# A nanobody against a bacterial pyridoxamine 5'-phosphate oxidase domain

The target was a bacterial protein containing a pyridoxamine 5'-phosphate oxidase N-terminal domain. Its binding site combined exposed strand backbone, a polar patch and several aromatic side chains. The binder was a nanobody of 124 residues.

Target sequence: MTLDPQVDHRLRTEQNLWLATVRPNGTPHLVAIWFVWVAEKIYLCTGGDSVKVRNLTQNPQVSLALEDGTRPIVIEGLARPIDHPPAAVVDEFQRKYAWNIAGDDTYTQVIEIEPKRIRA

Starting binder: QVQLQESGGGLVQPGGSLRLSCAASGRTFSFGREGWFRQAPGKGREFVASIDISEGDTDYTDSVKGRFTISRDNAKNTMYLQMNNLKPEDTATYYCARVAVDIPPRIPKFYDHWGQGTQVTVSS

Predicted complex (target, then binder):
């Protein structure tokens, strides 16, 4: 199945998304975060002890939205921590943000998000 | 537009204490990250401490752990750095900074708003 090229373009170029995770008590948590779009998956890199990582480790269901609510893109998916991001992910963080995630000793947790539904 | 204003710097003897403040004007921040960085003459900006505005998570460079405490008064839109047991190597210009997005807390170039700095000098 083919993703709309405009949706693909926005996922490659827009700087931020909102990430919703579910706390252990069932309440929502929402944060703006950097992301990359590689091989039809979303990747994040953040602190391993953060609230968002604790939440998604216990409940992998996440919702994501790009920043422009008048042209919405919403993604529902499953998140998982990964230890070794693909080289293409490291390269895309470097291209998009000038950030070498492989060399960062504070933000060490890469999160892979498999989209289950993309609504535009 | 956001403007950040540091205050509370000064001259202090080794072992003394200072409390720095960073007041934000303009837009009120409800989430994101704020931090303190410092710069000694001839050196780049060094990370000192950061705090997540909404969740309160803190991060400190190793050389200040146990001596410095970062905090925030959300009602006043003001961040603080309590500096105890000050040492000559803490001498620097201290800058506050902020960003609205979850970014690596220790990398100065990723913060998008900066204050003008306040001088801290630790000398007998």
């Amino acid at each position: 199945m083919t993703l709309d090229p405009q949706v693909d373009h926005r996922l490659r170029t827009e700087q931020n998304l909102w990430l919703a995770t579910v706390r252990p008590n069932g309440t929502p948590h929402l944060v703006a975060i950097w992301f990359v779009w590689v091989a039809e998956k979303i990747y994040l890199c953040t602190g391993g002890d953060s609230v968002k990582v604790r939440n998604l480790t216990q409940n992998p269901q996440v919702s994501l939205a790009l920043e422009d609510g008048t042209r919405p893109i919403v993604i529902e998916g499953l998140a998982r921590p990964i230890d070794h991001p693909p080289a293409a992910v490291v390269d895309e963080f470097q291209r998009k943000y000038a950030w070498n995630i492989a060399g960062d000793d504070t933000y060490t947790q890469v999160i892979e998000i498999e989209p289950k539904r993309i609504r535009a | 537009q956001v403007q950040l204003q540091e205050s509370g710097g000064g001259l202090v003897q080794p072992g003394g204490s200072l409390r720095l403040s960073c007041a934000a004007s303009g837009r009120t921040f409800s989430f994101g990250r704020e931090g303190w960085f410092r710069q000694a003459p001839g050196k780049g900006r060094e990370f000192v401490a950061s705090i997540d505005i909404s969740e309160g998570d803190t991060d400190y460079t190793d050389s200040v752990k146990g001596r410095f405490t970062i905090s925030r008064d959300n009602a006043k839109n003001t961040m603080y750095l309590q500096m105890n047991n000050l040492k000559p190597e803490d001498t620097a210009t201290y800058y506050c900074a902020r960003v609205a997005v979850d970014i690596p807390p220790r990398i100065p170039k990723f913060y998008d708003h900066w204050g003008q700095g306040t001088q801290v000098t630790v000398s007998s």

Residues were numbered sequentially along each chain, not by an antibody convention. The target's polar patch comprised Thr46, Lys52 and Tyr107, while its Trp34 and Trp99 offered nonpolar surface. The binder met both through its third complementarity-determining loop, CDR3, with smaller contributions from CDR1 and CDR2.

All structures and binding effects came from computation, not experiment. Each variant was built on, and compared with, the best design so far, called the incumbent.

## 1. Pro104 to Phe

With Pro104 to Phe introduced, the predicted affinity of the binder fell. This CDR3 proline had rested against the target's Trp99 and Tyr107. The variant could not be placed reliably, but the larger ring may have crowded the site, or the loop may have needed proline's rigidity. The starting design remained the incumbent.

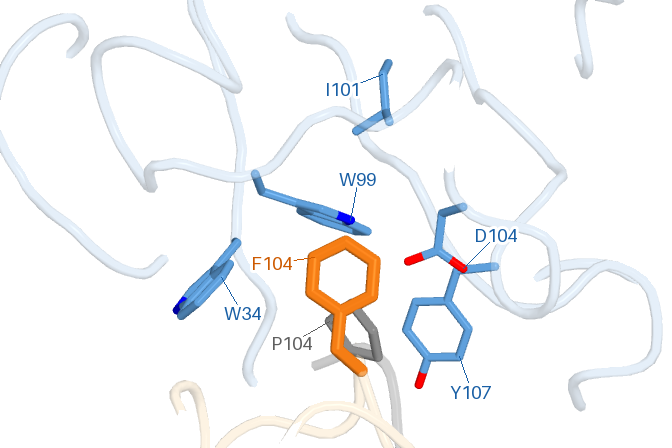
Pro104 to Phe is overlaid on the earlier pose, with the old side chain gray, the new one orange, and target residues including Trp34, Trp99 and Tyr107 blue. Dashes in these pictures mark polar contacts in a single prediction; only those that persist from model to model count as bonds in the text.

## 2. Asp102 to Ile and Phe110 to Ile

With Asp102 to Ile and Phe110 to Ile, both in CDR3, the binder was predicted to bind less tightly. Asp102 had formed a salt bridge with the target's Lys52, hydrogen bonds with Thr46 and Tyr107, and a backbone pairing with Ala32. Phe110 had lain against target Trp34 and Trp99. No dependable pose emerged, and neither mutation was kept. Isoleucine's inability to serve the polar patch was a plausible cause, though not an isolated one.

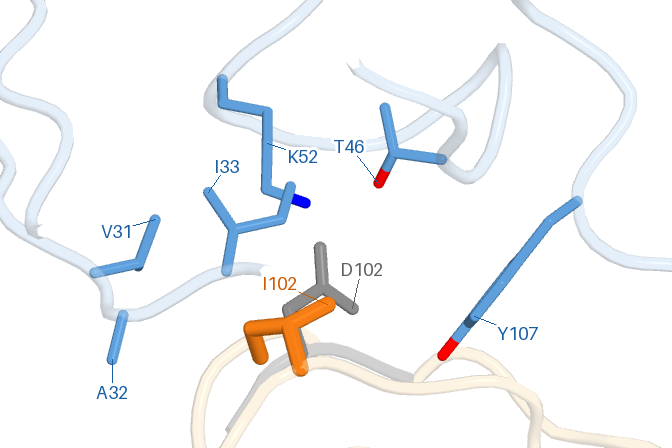
Asp102 to Ile is shown among target residues including Thr46, Lys52 and Tyr107.

## 3. Val101 to Glu and Asp102 to Tyr

This variant carried Val101 to Glu and Asp102 to Tyr; computed affinity decreased relative to the incumbent, which stood. Val101, in CDR3, had nestled among the target's Asn16, Ala32, Ile33 and Trp34. The new geometry was uncertain. A charge in that largely nonpolar niche could have been costly, as could a bulky ring replacing the neighboring carboxylate.

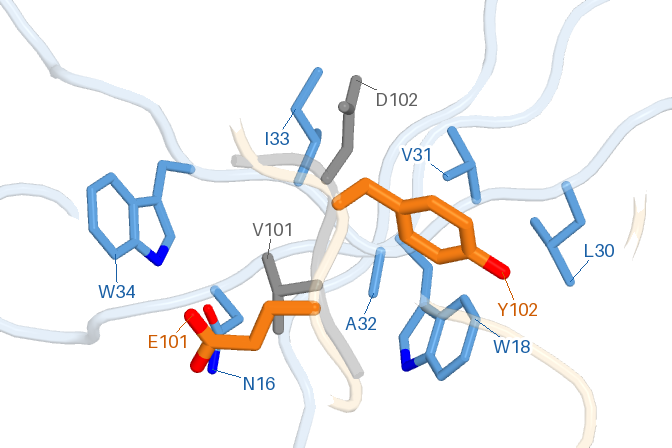
Val101 to Glu and Asp102 to Tyr are overlaid on the earlier pose near target Asn16, Ala32, Ile33 and Trp34.

## 4. Val101 to Ile and Asp102 to Pro

Val101 to Ile with Asp102 to Pro was predicted to be affinity-reducing and was discarded. Isoleucine preserved valine's branched, nonpolar character, but proline offered neither a carboxylate for target Lys52 nor a backbone amide hydrogen. That loss seemed the likelier explanation, although no trustworthy complex was available to check it.

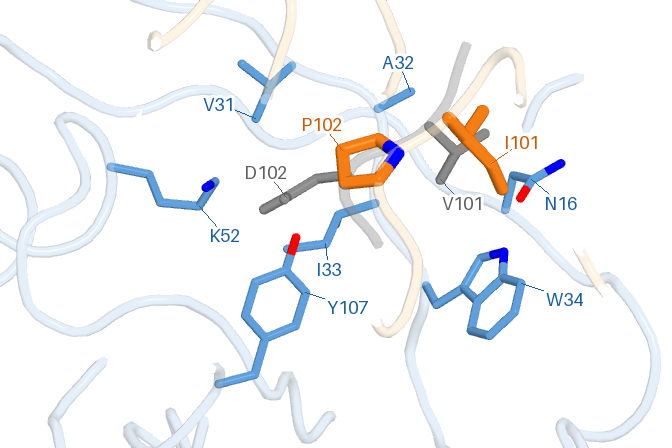
Val101 to Ile and Asp102 to Pro appear beside target Asn16, Ala32, Lys52 and Tyr107.

## 5. Asp102 to Asn and Lys109 to Phe

Once Asp102 to Asn and Lys109 to Phe were introduced, modelled affinity fell. Asparagine kept aspartate's shape without the charge that complemented target Lys52. Phenylalanine's side chain could not replace the hydrogen bond from Lys109, in CDR3, to the backbone of target Ala98. Either loss might have mattered, and the pose was unresolved. The incumbent was unchanged.

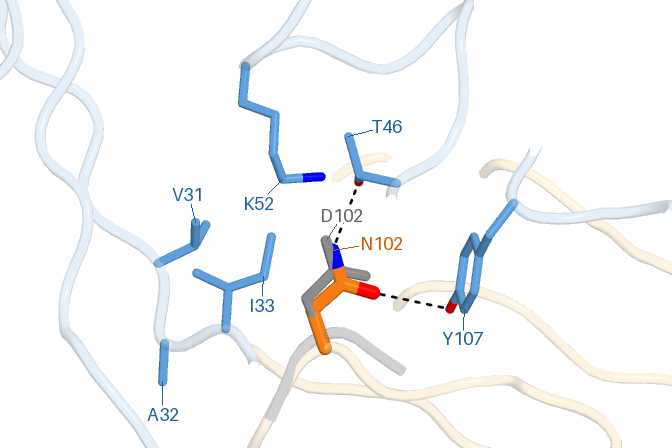
Asp102 to Asn is shown with target Ala32, Thr46, Lys52 and Tyr107.

## 6. Ser54 to Glu and Phe110 to Gly

With Ser54 to Glu and Phe110 to Gly, the modelled binder appeared to bind more tightly. Position 54, in CDR2, made no persistent target contact before or after. Glycine gave up Phe110's packing against target Trp34 and Trp99, only grazing the former.

Elsewhere, binder Pro104 gained contact with Trp34 and binder Ile107 with Trp99. Binder Asp59 formed a hydrogen bond to target Thr106, which binder Arg106 no longer touched. Removing the ring may have let CDR3 settle differently, but neither mutation was tested alone. Both entered the new incumbent.

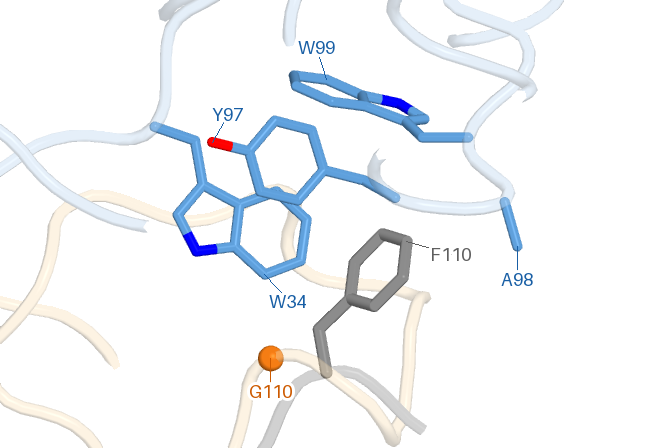
Phe110 to Gly is shown beside target Trp34, Tyr97, Ala98 and Trp99.

## 7. Phe31 to Trp and Glu55 to Asn

The binder next received Phe31 to Trp and Glu55 to Asn; predicted affinity decreased sharply, and the incumbent stayed. By this stage Phe31, in CDR1, had no lasting target contact, and tryptophan found none. Glu55, in CDR2, had only brushed target Ser50 and Val51, a touch that asparagine lost. These small differences did not explain so large a decline.

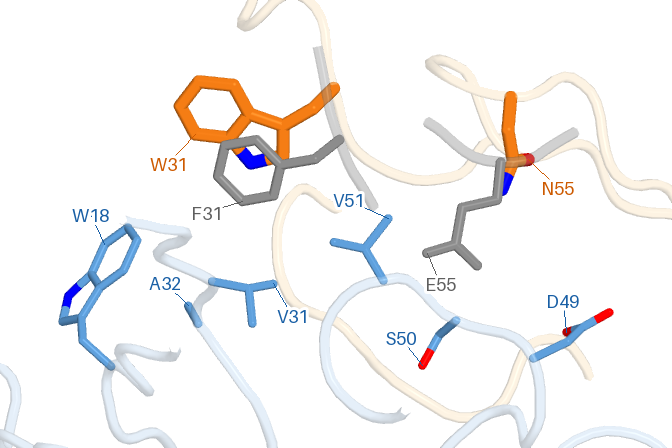
Phe31 to Trp and Glu55 to Asn appear with target residues including Trp18, Ser50 and Val51.

## 8. Ile103 to Met and Lys109 to Arg

Ile103 to Met with Lys109 to Arg was computed to be affinity-enhancing, and both CDR3 mutations were carried forward. Methionine retained isoleucine's packing on target Trp34 and its backbone hydrogen bond to target Tyr107. Arginine lay against target Tyr97, where lysine had merely skimmed Lys96 and Tyr97.

Binder Asp102 also gained a backbone pairing with Trp34, while binder Asp59 and Pro105 lost contact with target Thr106. The extended pairing and arginine's broader surface perhaps outweighed those losses.

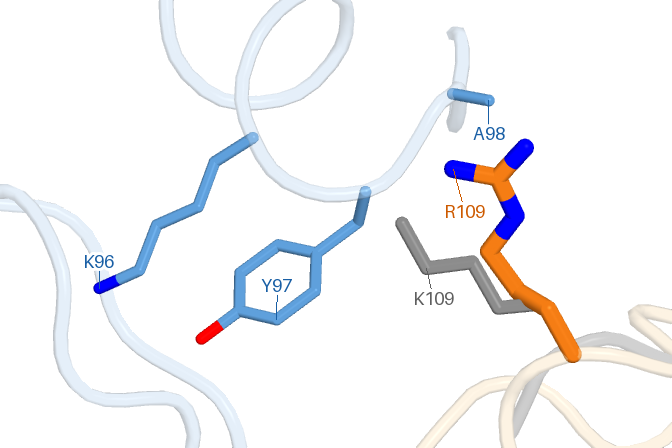
Lys109 to Arg is shown against target Lys96, Tyr97 and Ala98.

## 9. Gly110 to Tyr

With Gly110 to Tyr introduced, predicted affinity dropped, so glycine was retained. Tyrosine packed against target Trp34 and hydrogen-bonded to the backbone of Tyr97, and the binder's Glu55 and Val101 gained contacts too. However, binder Ile107 lost its hold on target Trp99, a contact that had appeared when Phe110 was removed. A ring at 110 may therefore have hindered neighboring packing, at a cost its own contacts did not repay.

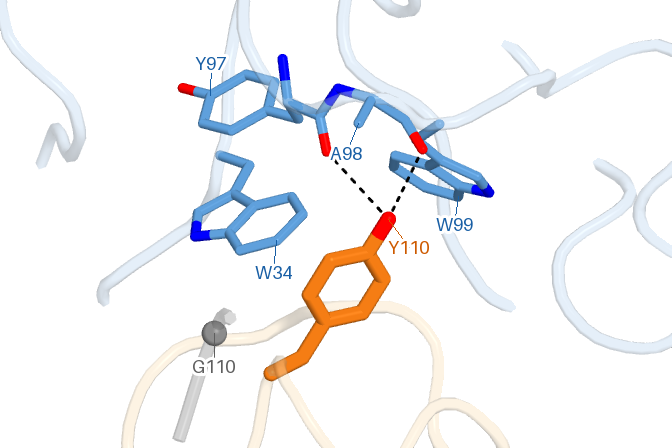
Gly110 to Tyr appears beside target Trp34, Tyr97, Ala98 and Trp99.

## 10. Val101 to Gly and Gly110 to Phe

With Val101 to Gly and Gly110 to Phe, the binder was expected to bind far less tightly, and the pair was dropped. Glycine removed the side chain that had fitted against target Asn16, Ala32 and Ile33, while phenylalanine restored bulk at 110. Both could have unsettled CDR3, although the variant's placement was too uncertain to tell.

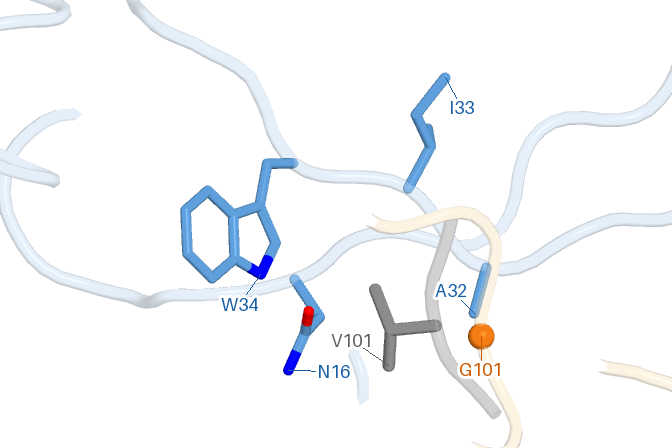
Val101 to Gly is shown among target Asn16, Ala32, Ile33 and Trp34.

## 11. Met103 to Leu

This variant carried Met103 to Leu alone; computed affinity decreased greatly relative to the incumbent. Methionine had lain on target Trp34 with its backbone bonded to Tyr107, whereas leucine yielded no reliable pose. Because isoleucine had also made those contacts, the difficulty possibly lay in where leucine branched, not in size or hydrophobicity. Methionine stayed.

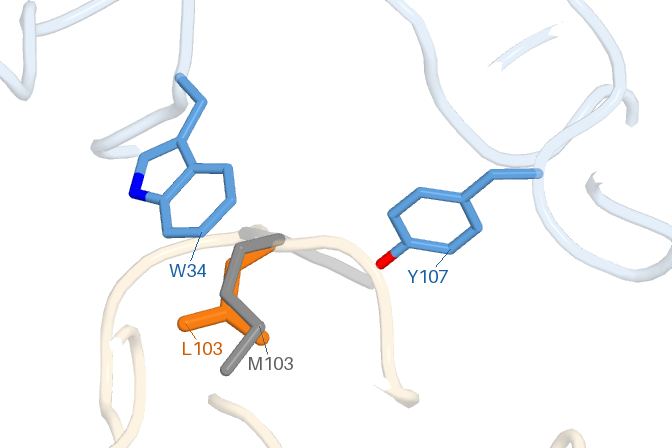
Met103 to Leu is shown with target Trp34 and Tyr107.

## 12. Arg106 to Lys and Ile107 to Leu

The prediction classed Arg106 to Lys with Ile107 to Leu as affinity-enhancing, and this CDR3 variant became the incumbent. Arginine had lacked a stable partner, but lysine formed a salt bridge with target Asp105 and a hydrogen bond with Thr106. Leucine kept isoleucine's contact with target Trp99, though not with Trp34. The new charge pair offered a reasonable explanation, but the two contributions were not separated.

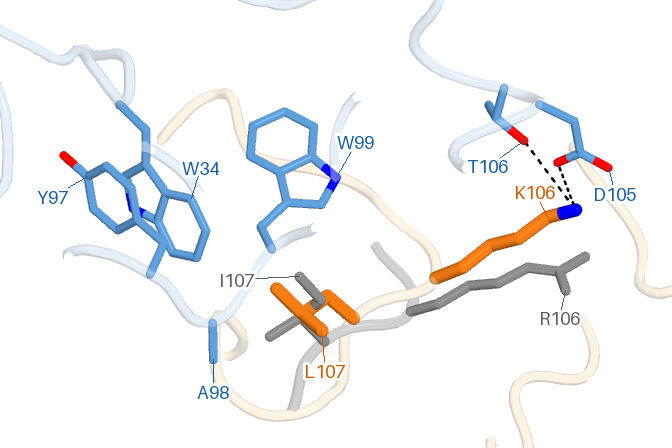
Arg106 to Lys and Ile107 to Leu appear near target Trp34, Trp99, Asp105 and Thr106.

## 13. Arg33 to Ile

With Arg33 to Ile introduced in CDR1, the binder's modelled affinity rose, and the mutation was kept. Arginine had made no consistent target contact, and isoleucine only just reached target Tyr107. Meanwhile, binder Glu55 gained packing against target Ser50. The benefit may have been indirect, with a smaller, uncharged residue helping the loops to seat.

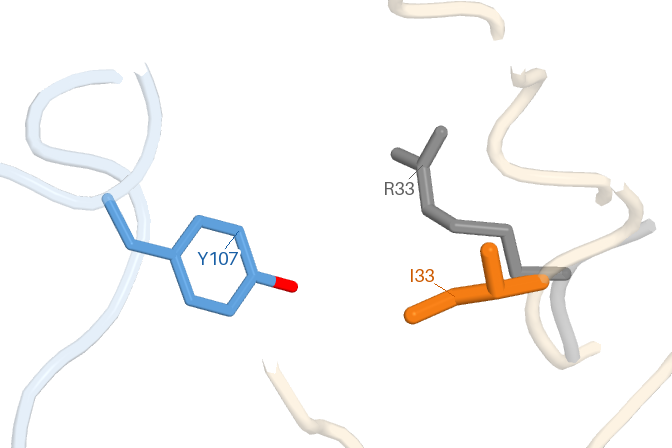
Arg33 to Ile is shown near target Tyr107.

## 14. Pro104 to Phe and Leu107 to Trp

With Pro104 to Phe and Leu107 to Trp, the binder was predicted to bind much less tightly, leaving the incumbent in place. Proline had touched target Trp34 and Trp99, and leucine had shared Trp99. No convincing pose was found. As in the first variant, large rings may have overfilled a surface suited to compact side chains.

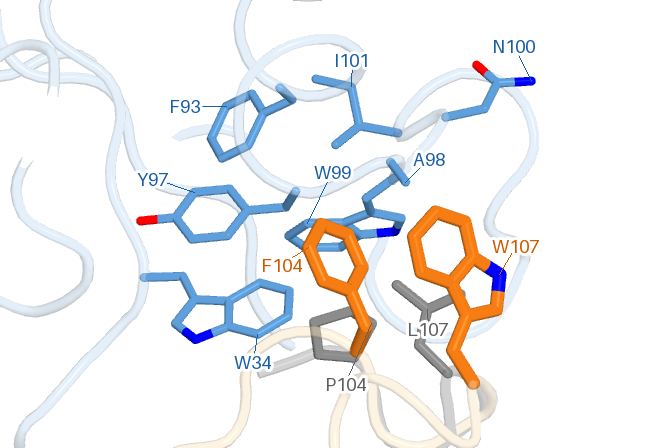
Pro104 to Phe and Leu107 to Trp are overlaid on the earlier pose near target Trp34, Tyr97 and Trp99.

## 15. Met103 to Pro and Lys106 to Arg

The binder received Met103 to Pro and Lys106 to Arg; predicted affinity decreased steeply, and neither was kept. Proline preserved the contacts with target Trp34 and Tyr107, but binder Asp102 lost its backbone pairing with Trp34. Arginine hydrogen-bonded to target Thr106 without lysine's salt bridge to Asp105. Binder Glu55 and Arg109 also slipped from target Ser50 and Ala98, respectively. A constrained backbone and the missing charge pair may both have contributed.

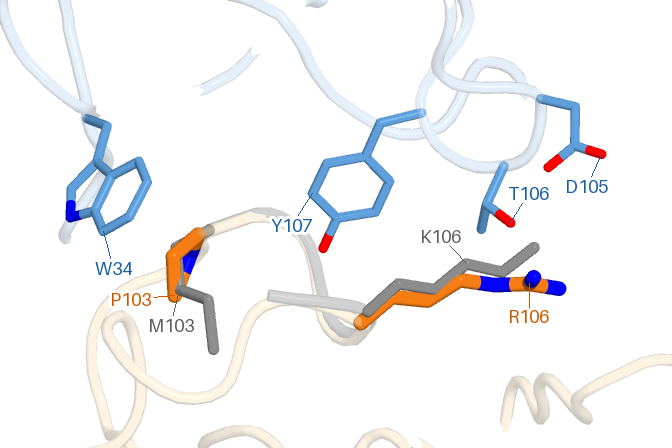
Met103 to Pro and Lys106 to Arg appear with target Trp34, Asp105, Thr106 and Tyr107.

## The resulting design and the target's preferences

Variant 13 was the best overall and was predicted to bind far more tightly than the starting design. It carried Arg33 to Ile, Ser54 to Glu, Ile103 to Met, Arg106 to Lys, Ile107 to Leu, Lys109 to Arg and Phe110 to Gly, and its interface was modelled with confidence.

Final binder: QVQLQESGGGLVQPGGSLRLSCAASGRTFSFGIEGWFRQAPGKGREFVASIDIEEGDTDYTDSVKGRFTISRDNAKNTMYLQMNNLKPEDTATYYCARVAVDMPPKLPRGYDHWGQGTQVTVSS

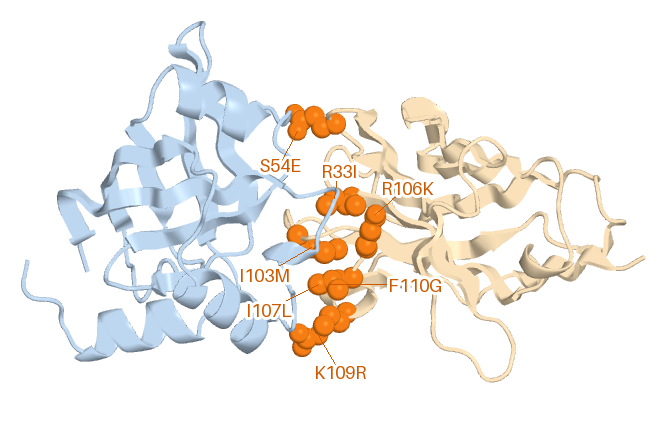
The final complex is shown with the target pale blue, the binder pale orange, and side chains that differ from the start as orange spheres.

The predictions favored a CDR3 anchored by aspartate at 102, its backbone paired with target Ala32 and Trp34 and its carboxylate facing Thr46, Lys52 and Tyr107. Around it they favored closely fitted, nonaromatic side chains: valine at 101 against the strand, and methionine at 103, proline at 104 and leucine at 107 over the target's Trp34 and Trp99.

At the rim, the preferred binder set Lys106 against target Asp105, Arg109 against Ala98, Glu55 against Ser50 and Val51, and Asp59 against Thr106. Glycine at binder position 110 and isoleucine at 33 were favored despite making little contact.

The predictions argued against rings at 104 or 110 and leucine at 103. They also disfavored every variant that replaced Val101, Asp102 or Glu55, or put proline at 103 or tryptophan at 107, although those mutations were tested only in pairs. On this aromatic site, they favored backbone pairing, matched charges and precise shape over added bulk.